A binder for this site has to satisfy two kinds of chemistry at once. The target, a carbohydrate-binding module family 96 domain-containing protein from Clostridium, presents aromatic and aliphatic side chains on strands and loops, interspersed with charged and amide groups. Covering the nonpolar surface is generally favorable, whereas covering a polar group without offering it a partner costs the hydrogen bonds it makes with water.

The target sequence is: MKLISVYPSSISVISRRFNEENFYENKYLPVGNVTGNDSNVFRTLMMFDIKDKVLGTYNIKSASLNFCVEKNIYNSKKISGNKIFLNENKKEYNPLSVNWNNAPNFEYTGKFLIIESNKDQEFVSVDVFDIVKKWIDYYENNYGLTLTGIEDIENCISIFSYSRNRNKPYLSLEVE

The starting design, a 63-residue minibinder, is: MSEIQEALDKQGLLEDYLDVLDTVLNLNLIMELVAAAGTVANSDDPDEIEAAVERARELIAQR

The predicted pose of the binder on its target:
Amino acid sequence: MKLISVYPSSISVISRRFNEENFYENKYLPVGNVTGNDSNVFRTLMMFDIKDKVLGTYNIKSASLNFCVEKNIYNSKKISGNKIFLNENKKEYNPLSVNWNNAPNFEYTGKFLIIESNKDQEFVSVDVFDIVKKWIDYYENNYGLTLTGIEDIENCISIFSYSRNRNKPYLSLEVE
Amino acid sequence: MSEIQEALDKQGLLEDYLDVLDTVLNLNLIMELVAAAGTVANSDDPDEIEAAVERARELIAQR
């Protein structure tokens, strides 16, 4: 039994307002809607290169996605806690040129996190075994994830990125 | 208005805050300002609030 950490091969942010702009490896990794109107929605996309890390010889027993929430800001008059939704991308995209207008379509995975604390640096983990197992079984269909927040009220969740903190996002895989 | 907007309004910053969010083409400046605004609205420490207000003013001036 062995634990493997798989770090994202790429992280990109997209913005509805900056709809033609690419934010590859951006300093801040936001999700949500910072104004609550229809223009300031952010989403964060992550890809994971599992093929090179697992090599097809391991049997996966568990998988979790782990990251650190830097800031959690929301309108408590409207919601009791904030959320991050995990969505599976359905087509290939180029992290160096992805933007709001060309982003891949995605499907909600049924997995989400509730972020209730307003203190900085909350570590979170979510079970993604079914997603990772599918990526191992069908490597050509691994297009990563799009993380979304609540998009119709004022809120923002910021995730620590590579460039700002050692608490970067990662998959934790238990293999045998 | 949200709690965040009400808190900024009490500091005389709401119009400038909304202007940054609506007009500035700098994602990182927007994120830093939103974080400062969250502290103004949510902190229980008056010194932390005052520092966040000053930070928000600095960020608005950078627009």

All that follows is computational: the structures and the outcomes are both predictions, and neither has been measured in an assay.

In the starting model, the binder's first helix lies near target I73 and N75 to K77. The end of its second helix and the following loop meet target R17, F18, T35 and N40. Its third helix runs from target F23 and F42, across Y28 and P30, to K71. Each variant is built on the working design, the best sequence so far, and is compared with it. Mutations always refer to the binder.

The L27→P variant looks, in the prediction, no better or worse than the starting design. Binder L27, early in the third helix, rests against target F18, F23 and F42. Proline keeps F23 and F42 and exchanges F18 for target N26, while binder I30 also reaches F42. Proline is usually tolerated in the first turn of a helix, and its nonpolar ring seems an adequate substitute here. With no gain, the leucine stays.

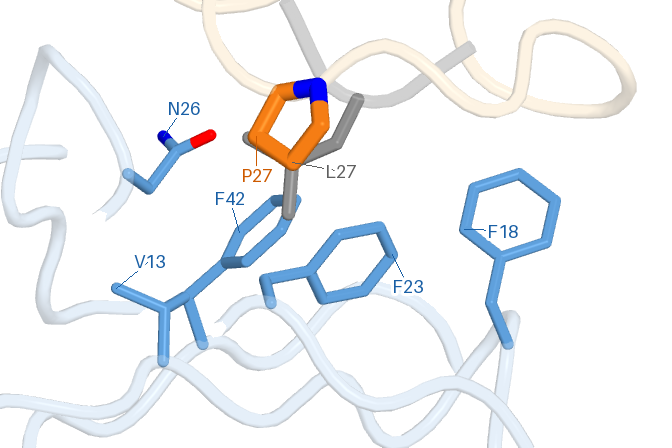
Binder L27→P beside target F18, F23, N26 and F42, with the old side chain in gray, the new one in orange and target residues in blue. Here and below, any dashes link polar atoms that lie close in one sampled model; the discussion ignores those that don't recur across predictions.

Relative to the working design, E3→L + V24→Y seems to leave predicted complex formation unaffected. In the first helix, binder position 3 gives up a hydrogen bond to target S76 and leans on target N75 instead. In the loop, position 24 loses its backbone hydrogen bond to target R17, and the tyrosine only grazes target F18. The larger nonpolar groups apparently find little to cover, and neither is kept.

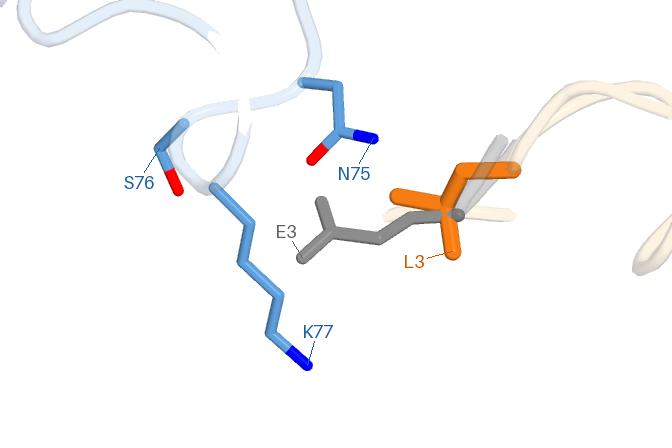
Binder E3→L with target N75, S76 and K77.

Modelling E15→D + L27→P suggests unchanged binding. Binder position 15, in the second helix, has no lasting contact with the target as either acid. P27 again sits against target F23, N26 and F42, although binder I30 loses touch with target F18. The result agrees with that for proline alone, and the starting sequence remains the working design.

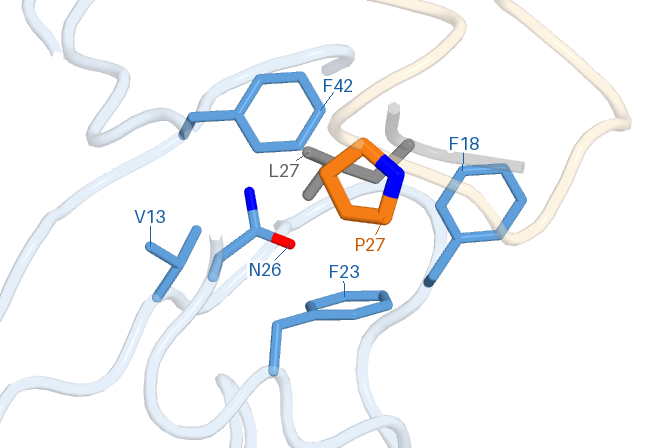
Binder L27→P, from the E15→D + L27→P variant, among target F18, F23, N26 and F42.

In this binder, L21→Q reduces predicted binding. Near the end of the second helix, L21 lies against target T35 and makes backbone hydrogen bonds to target R17 and N40. Glutamine retains T35 and N40 and adds target V34, but the bond to R17 goes. Its amide finds no hydrogen-bonding partner on the target, so a plausible cost is the placing of a long polar group against valine and threonine. It is discarded.

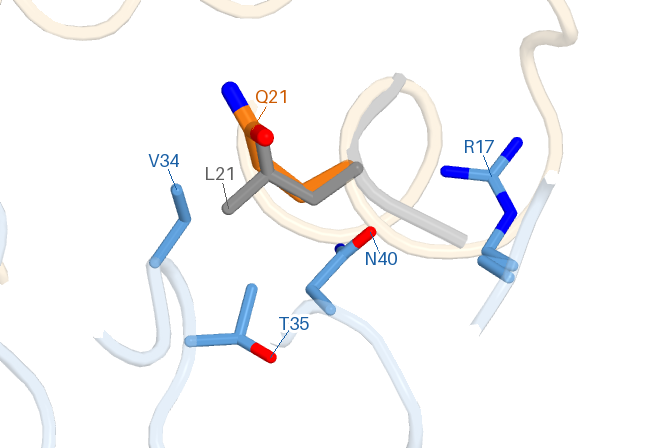
Binder L21→Q with target R17, V34, T35 and N40.

The computed verdict on I4→K + E6→T is greatly reduced binding. Both first-helix positions lose their partners: I4 no longer covers target I73, and the salt bridge from E6 to target K77 disappears. The whole binder shifts, with its M31 moving from target C156 to I159 and its S2 releasing target E154. The first helix may help to hold the pose, but the damage cannot be assigned to either mutation, and both are dropped.

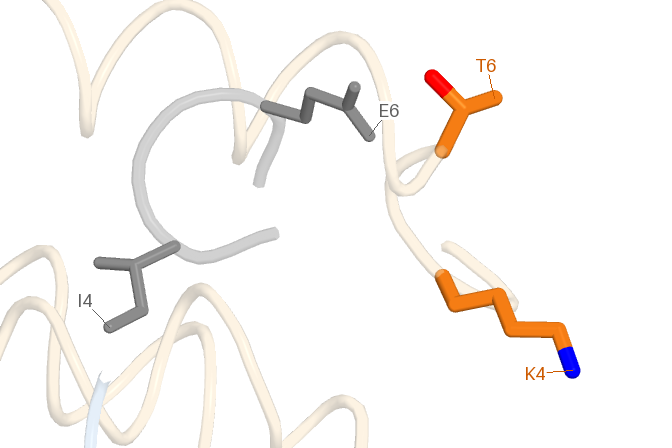
Binder I4→K + E6→T, with the old binder laid onto the new pose and no target residue close enough to be drawn.

The L21→Y + T23→E variant looks like a large step backward in the prediction. Tyrosine at binder position 21 lies against target R17, T35 and N40, keeping the backbone bond to R17 but losing the one to N40. Position 23 only brushes R17 before and after, so the new acid forms no salt bridge. The ring may be too bulky for this spot, although the glutamate could share the blame. The working design is unchanged.

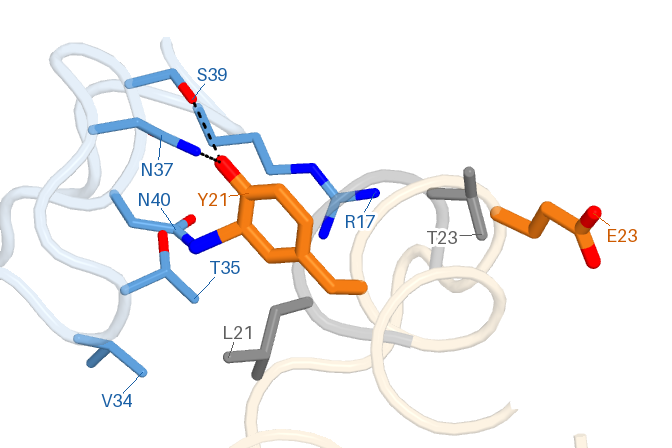
Binder L21→Y + T23→E near target R17, V34, T35 and N40.

Against the working design, L21→A + E32→D appears to leave modelled complex formation much as it is. Alanine keeps only the backbone bond to target N40, while binder L18 takes over the contact with target T35. On the third helix, the shorter aspartate loses the salt bridge to target K27 but still touches and hydrogen bonds to target Y28. Unless the two effects cancel, neither the leucine's bulk nor that salt bridge is essential. The pair is not adopted.

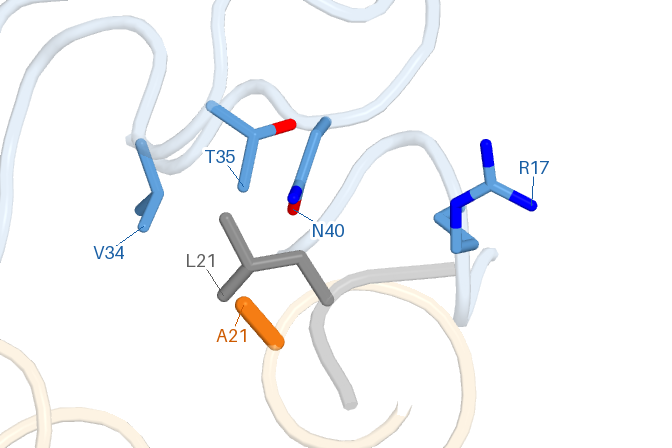
Binder L21→A with target R17, V34, T35 and N40.

The calculation for L25→N points to unchanged binding. This binder loop residue touches target F18 as either leucine or asparagine, and the amide adds a hydrogen bond to target R17. The new bond may simply offset the loss of nonpolar surface. Leucine is retained.

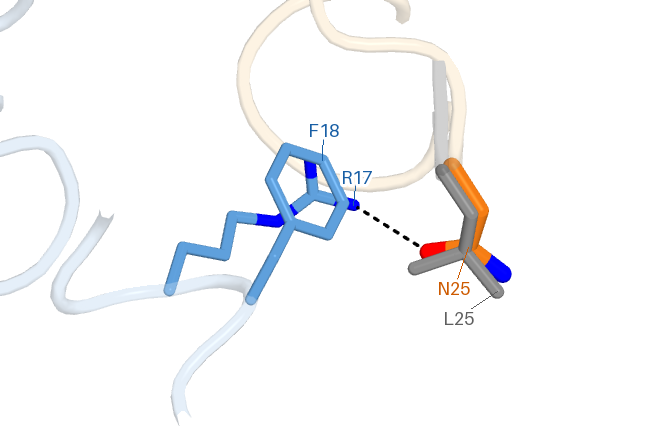
Binder L25→N beside target R17 and F18.

L27→N sharply reduces the predicted binding of this design. Asparagine touches target F23 and N26 but loses both F18 and F42. Proline also gives up F18, without penalty, so the likelier causes are the loss of F42 and the presence of a polar amide among aromatic rings. The mutation is rejected.

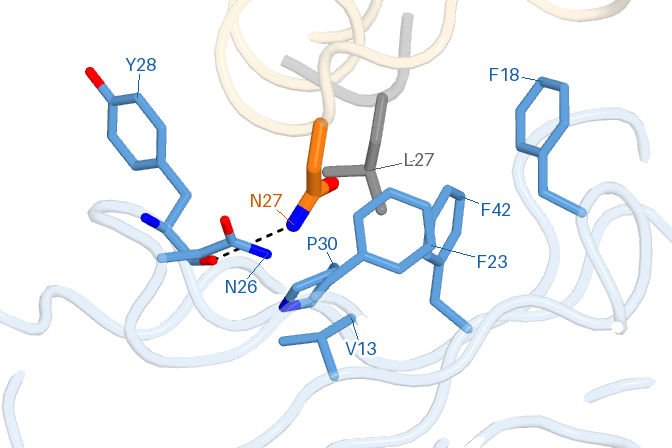
Binder L27→N among target F18, F23, N26 and F42.

For E6→Y + V20→E, the verdict is much weaker predicted binding. Tyrosine cannot replace the salt bridge from binder E6 to target K77 and makes no stable contact. In the second helix, glutamate loses the slight touch that V20 has with target R17. Both variants that remove E6 fare badly, which hints that the acid matters, but each carries another mutation. Here the charge at position 20 might also disturb the binder's own fold. Neither change is kept.

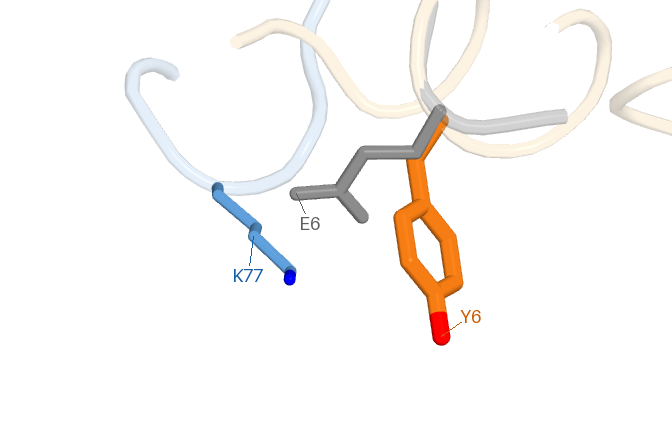
Binder E6→Y with target K77.

The L21→V variant looks like an improvement in the model. Valine keeps the backbone bond to target N40 and rests on target V34, giving up T35 and the backbone bond to R17. Glutamine also reaches V34 and loses that bond, so the contacts alone do not explain the gain. Together with the alanine and tyrosine variants, the result suggests a preference for a compact nonpolar side chain. V21 enters the working design.

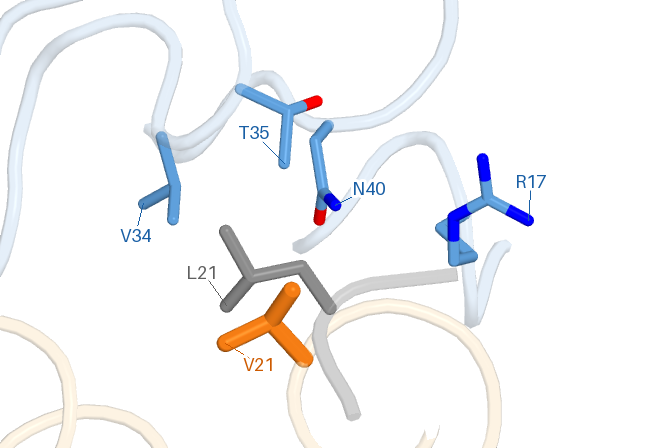
Binder L21→V with target R17, V34, T35 and N40.

Relative to this new working design, E3→Q + L25→W is predicted to disfavor complex formation. Binder E3 now only skims target N75 and K77, whereas glutamine hydrogen bonds to target Y74 and S76. Binder L25 covers target F18, E21 and F23; tryptophan keeps F18 and hydrogen bonds to E21, but leaves F23. Binder D22 also loses its salt bridge to target R17. The large ring may unsettle the loop, though its effect is not isolated, and the added hydrogen bonds do not rescue the variant. Both mutations are set aside.

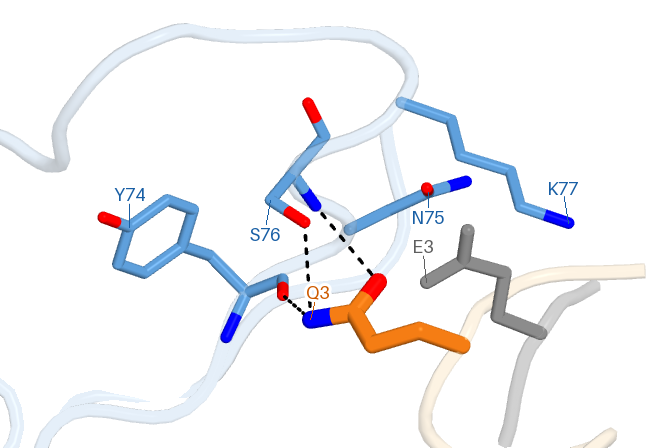
Binder E3→Q with target Y74, N75, S76 and K77.

Modelling L25→P suggests better binding. Proline keeps target F18 and E21 but not F23. Nearby, binder L27 gains target P30 and binder D22 loses a backbone bond to target R17. These exchanges offer no obvious advantage, so the benefit may come from proline restricting the loop to a conformation that suits the target. P25 is carried forward alongside V21.

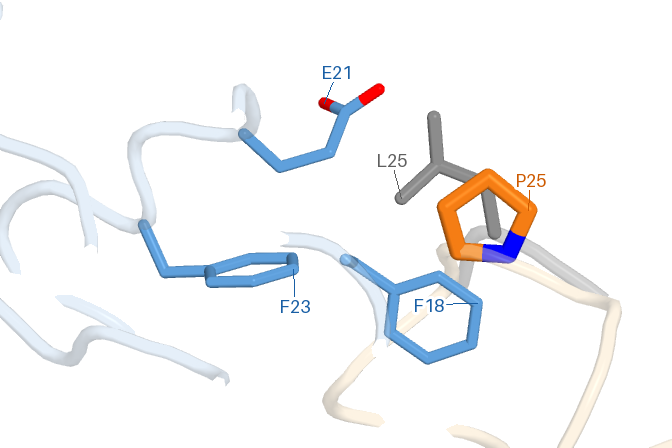
Binder L25→P against target F18, E21 and F23.

In this background, L27→Y greatly reduces predicted binding. The leucine now touches target V13, F23, N26, P30 and F42. Tyrosine keeps all but P30, adds target S15 and F18, and hydrogen bonds to the S15 backbone. The extra contacts do not account for the outcome; one inference is that the ring is too large and that its hydroxyl is costly to bury. The working design keeps its leucine.

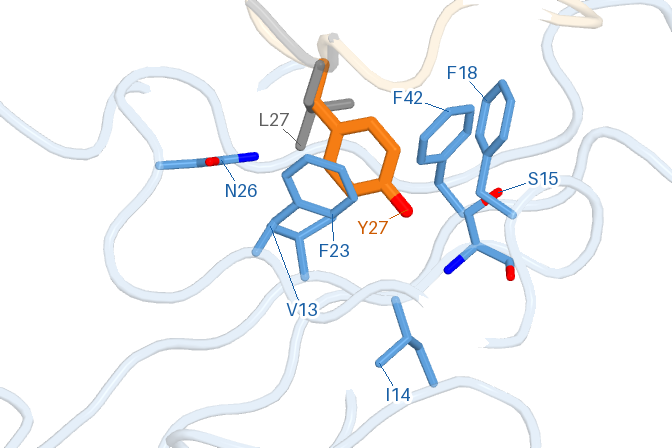
Binder L27→Y among target V13, S15, F18, F23, N26 and F42.

The computed verdict on L27→P + V34→T is improved binding. Proline holds target F23, N26 and F42 while releasing V13 and P30. Farther along the third helix, threonine preserves the contact that binder V34 makes with the target's own V34 and adds target I73. Binder V21 gains target T35 and N40 as packing partners, though it loses its backbone bond to N40, and binder P25 reaches target F23. The earlier neutrality of P27 makes T34 a tempting explanation, but P27 now follows P25, and threonine is never tested alone. Both join the working design.

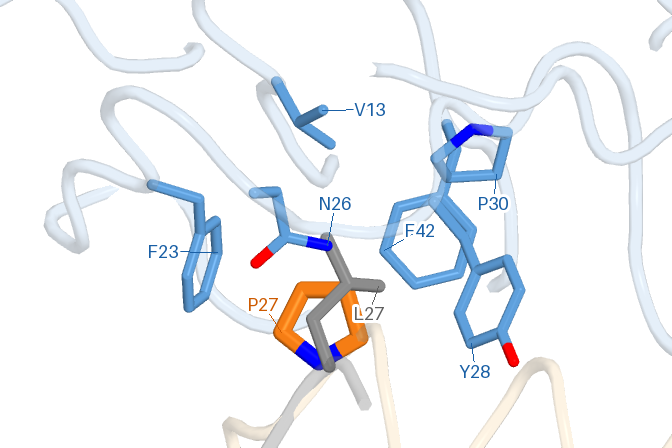
Binder L27→P, from the L27→P + V34→T variant, with target F23, N26, P30 and F42.

The N28→L variant looks far poorer in the prediction. Binder N28, on the third helix, hydrogen bonds to target N26 and to the backbone of target K27 and Y28. Leucine is similar in size but can make none of these bonds with its side chain, and it retains only a contact with Y28. Binder M31 also loses Y28, and binder V21 loses target T35 and N40. The amide probably both satisfies the target's polar groups and positions the helix, so asparagine stays.

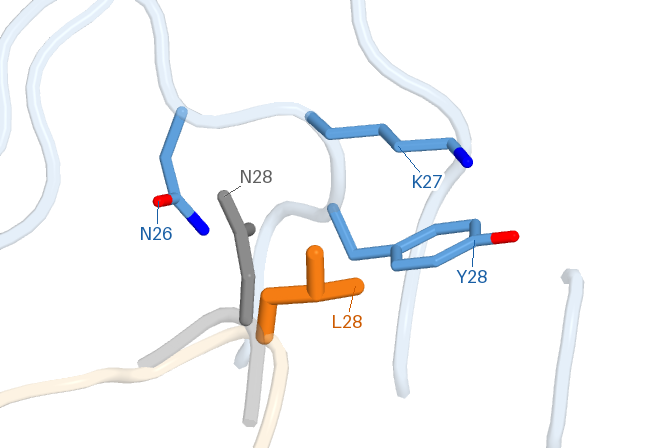
Binder N28→L with target N26, K27 and Y28.

The best design overall therefore carries L21→V + L25→P + L27→P + V34→T. Its predicted binding is far better than that of the starting design, and its interface is modelled with confidence.

Its sequence is: MSEIQEALDKQGLLEDYLDVVDTVPNPNLIMELTAAAGTVANSDDPDEIEAAVERARELIAQR

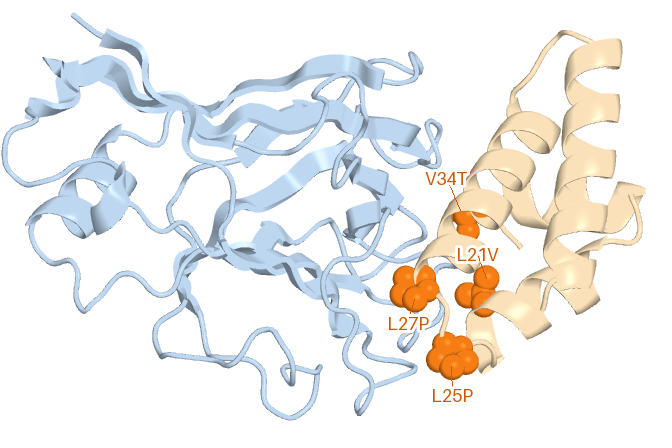
The final complex, with the target in pale blue, the binder in pale orange and the side chains that differ from the start as orange spheres.

The predictions favor a binder that pairs compact nonpolar side chains with a well-placed amide. Binder position 27 is best served by proline or leucine against target F23 and F42, and position 28 by asparagine, bonded to target N26 and the K27 and Y28 backbone. Valine is preferred at binder position 21, beside target V34, T35 and N40, and proline at position 25, over target F18. Threonine at binder position 34, against target V34 and I73, is supported only in combination with P27.

Around these positions, the final model sets binder M31 on target Y28, P30, F42, C156 and S158, and pairs binder D22 and E32 with target R17 and K27. M31 and D22 are untested, and the E32 salt bridge may be dispensable. Binder I4, on target I73, and E6 are prudent to keep, although the evidence comes from double mutations and the E6 salt bridge is not among the final contacts. The predictions disfavor a polar amide at binder position 21 or 27, tyrosine at 27, leucine at 28 and, less certainly, large rings at 21 and 25. On this surface, additional contacts appear to be worth less than side chains of suitable size and polarity.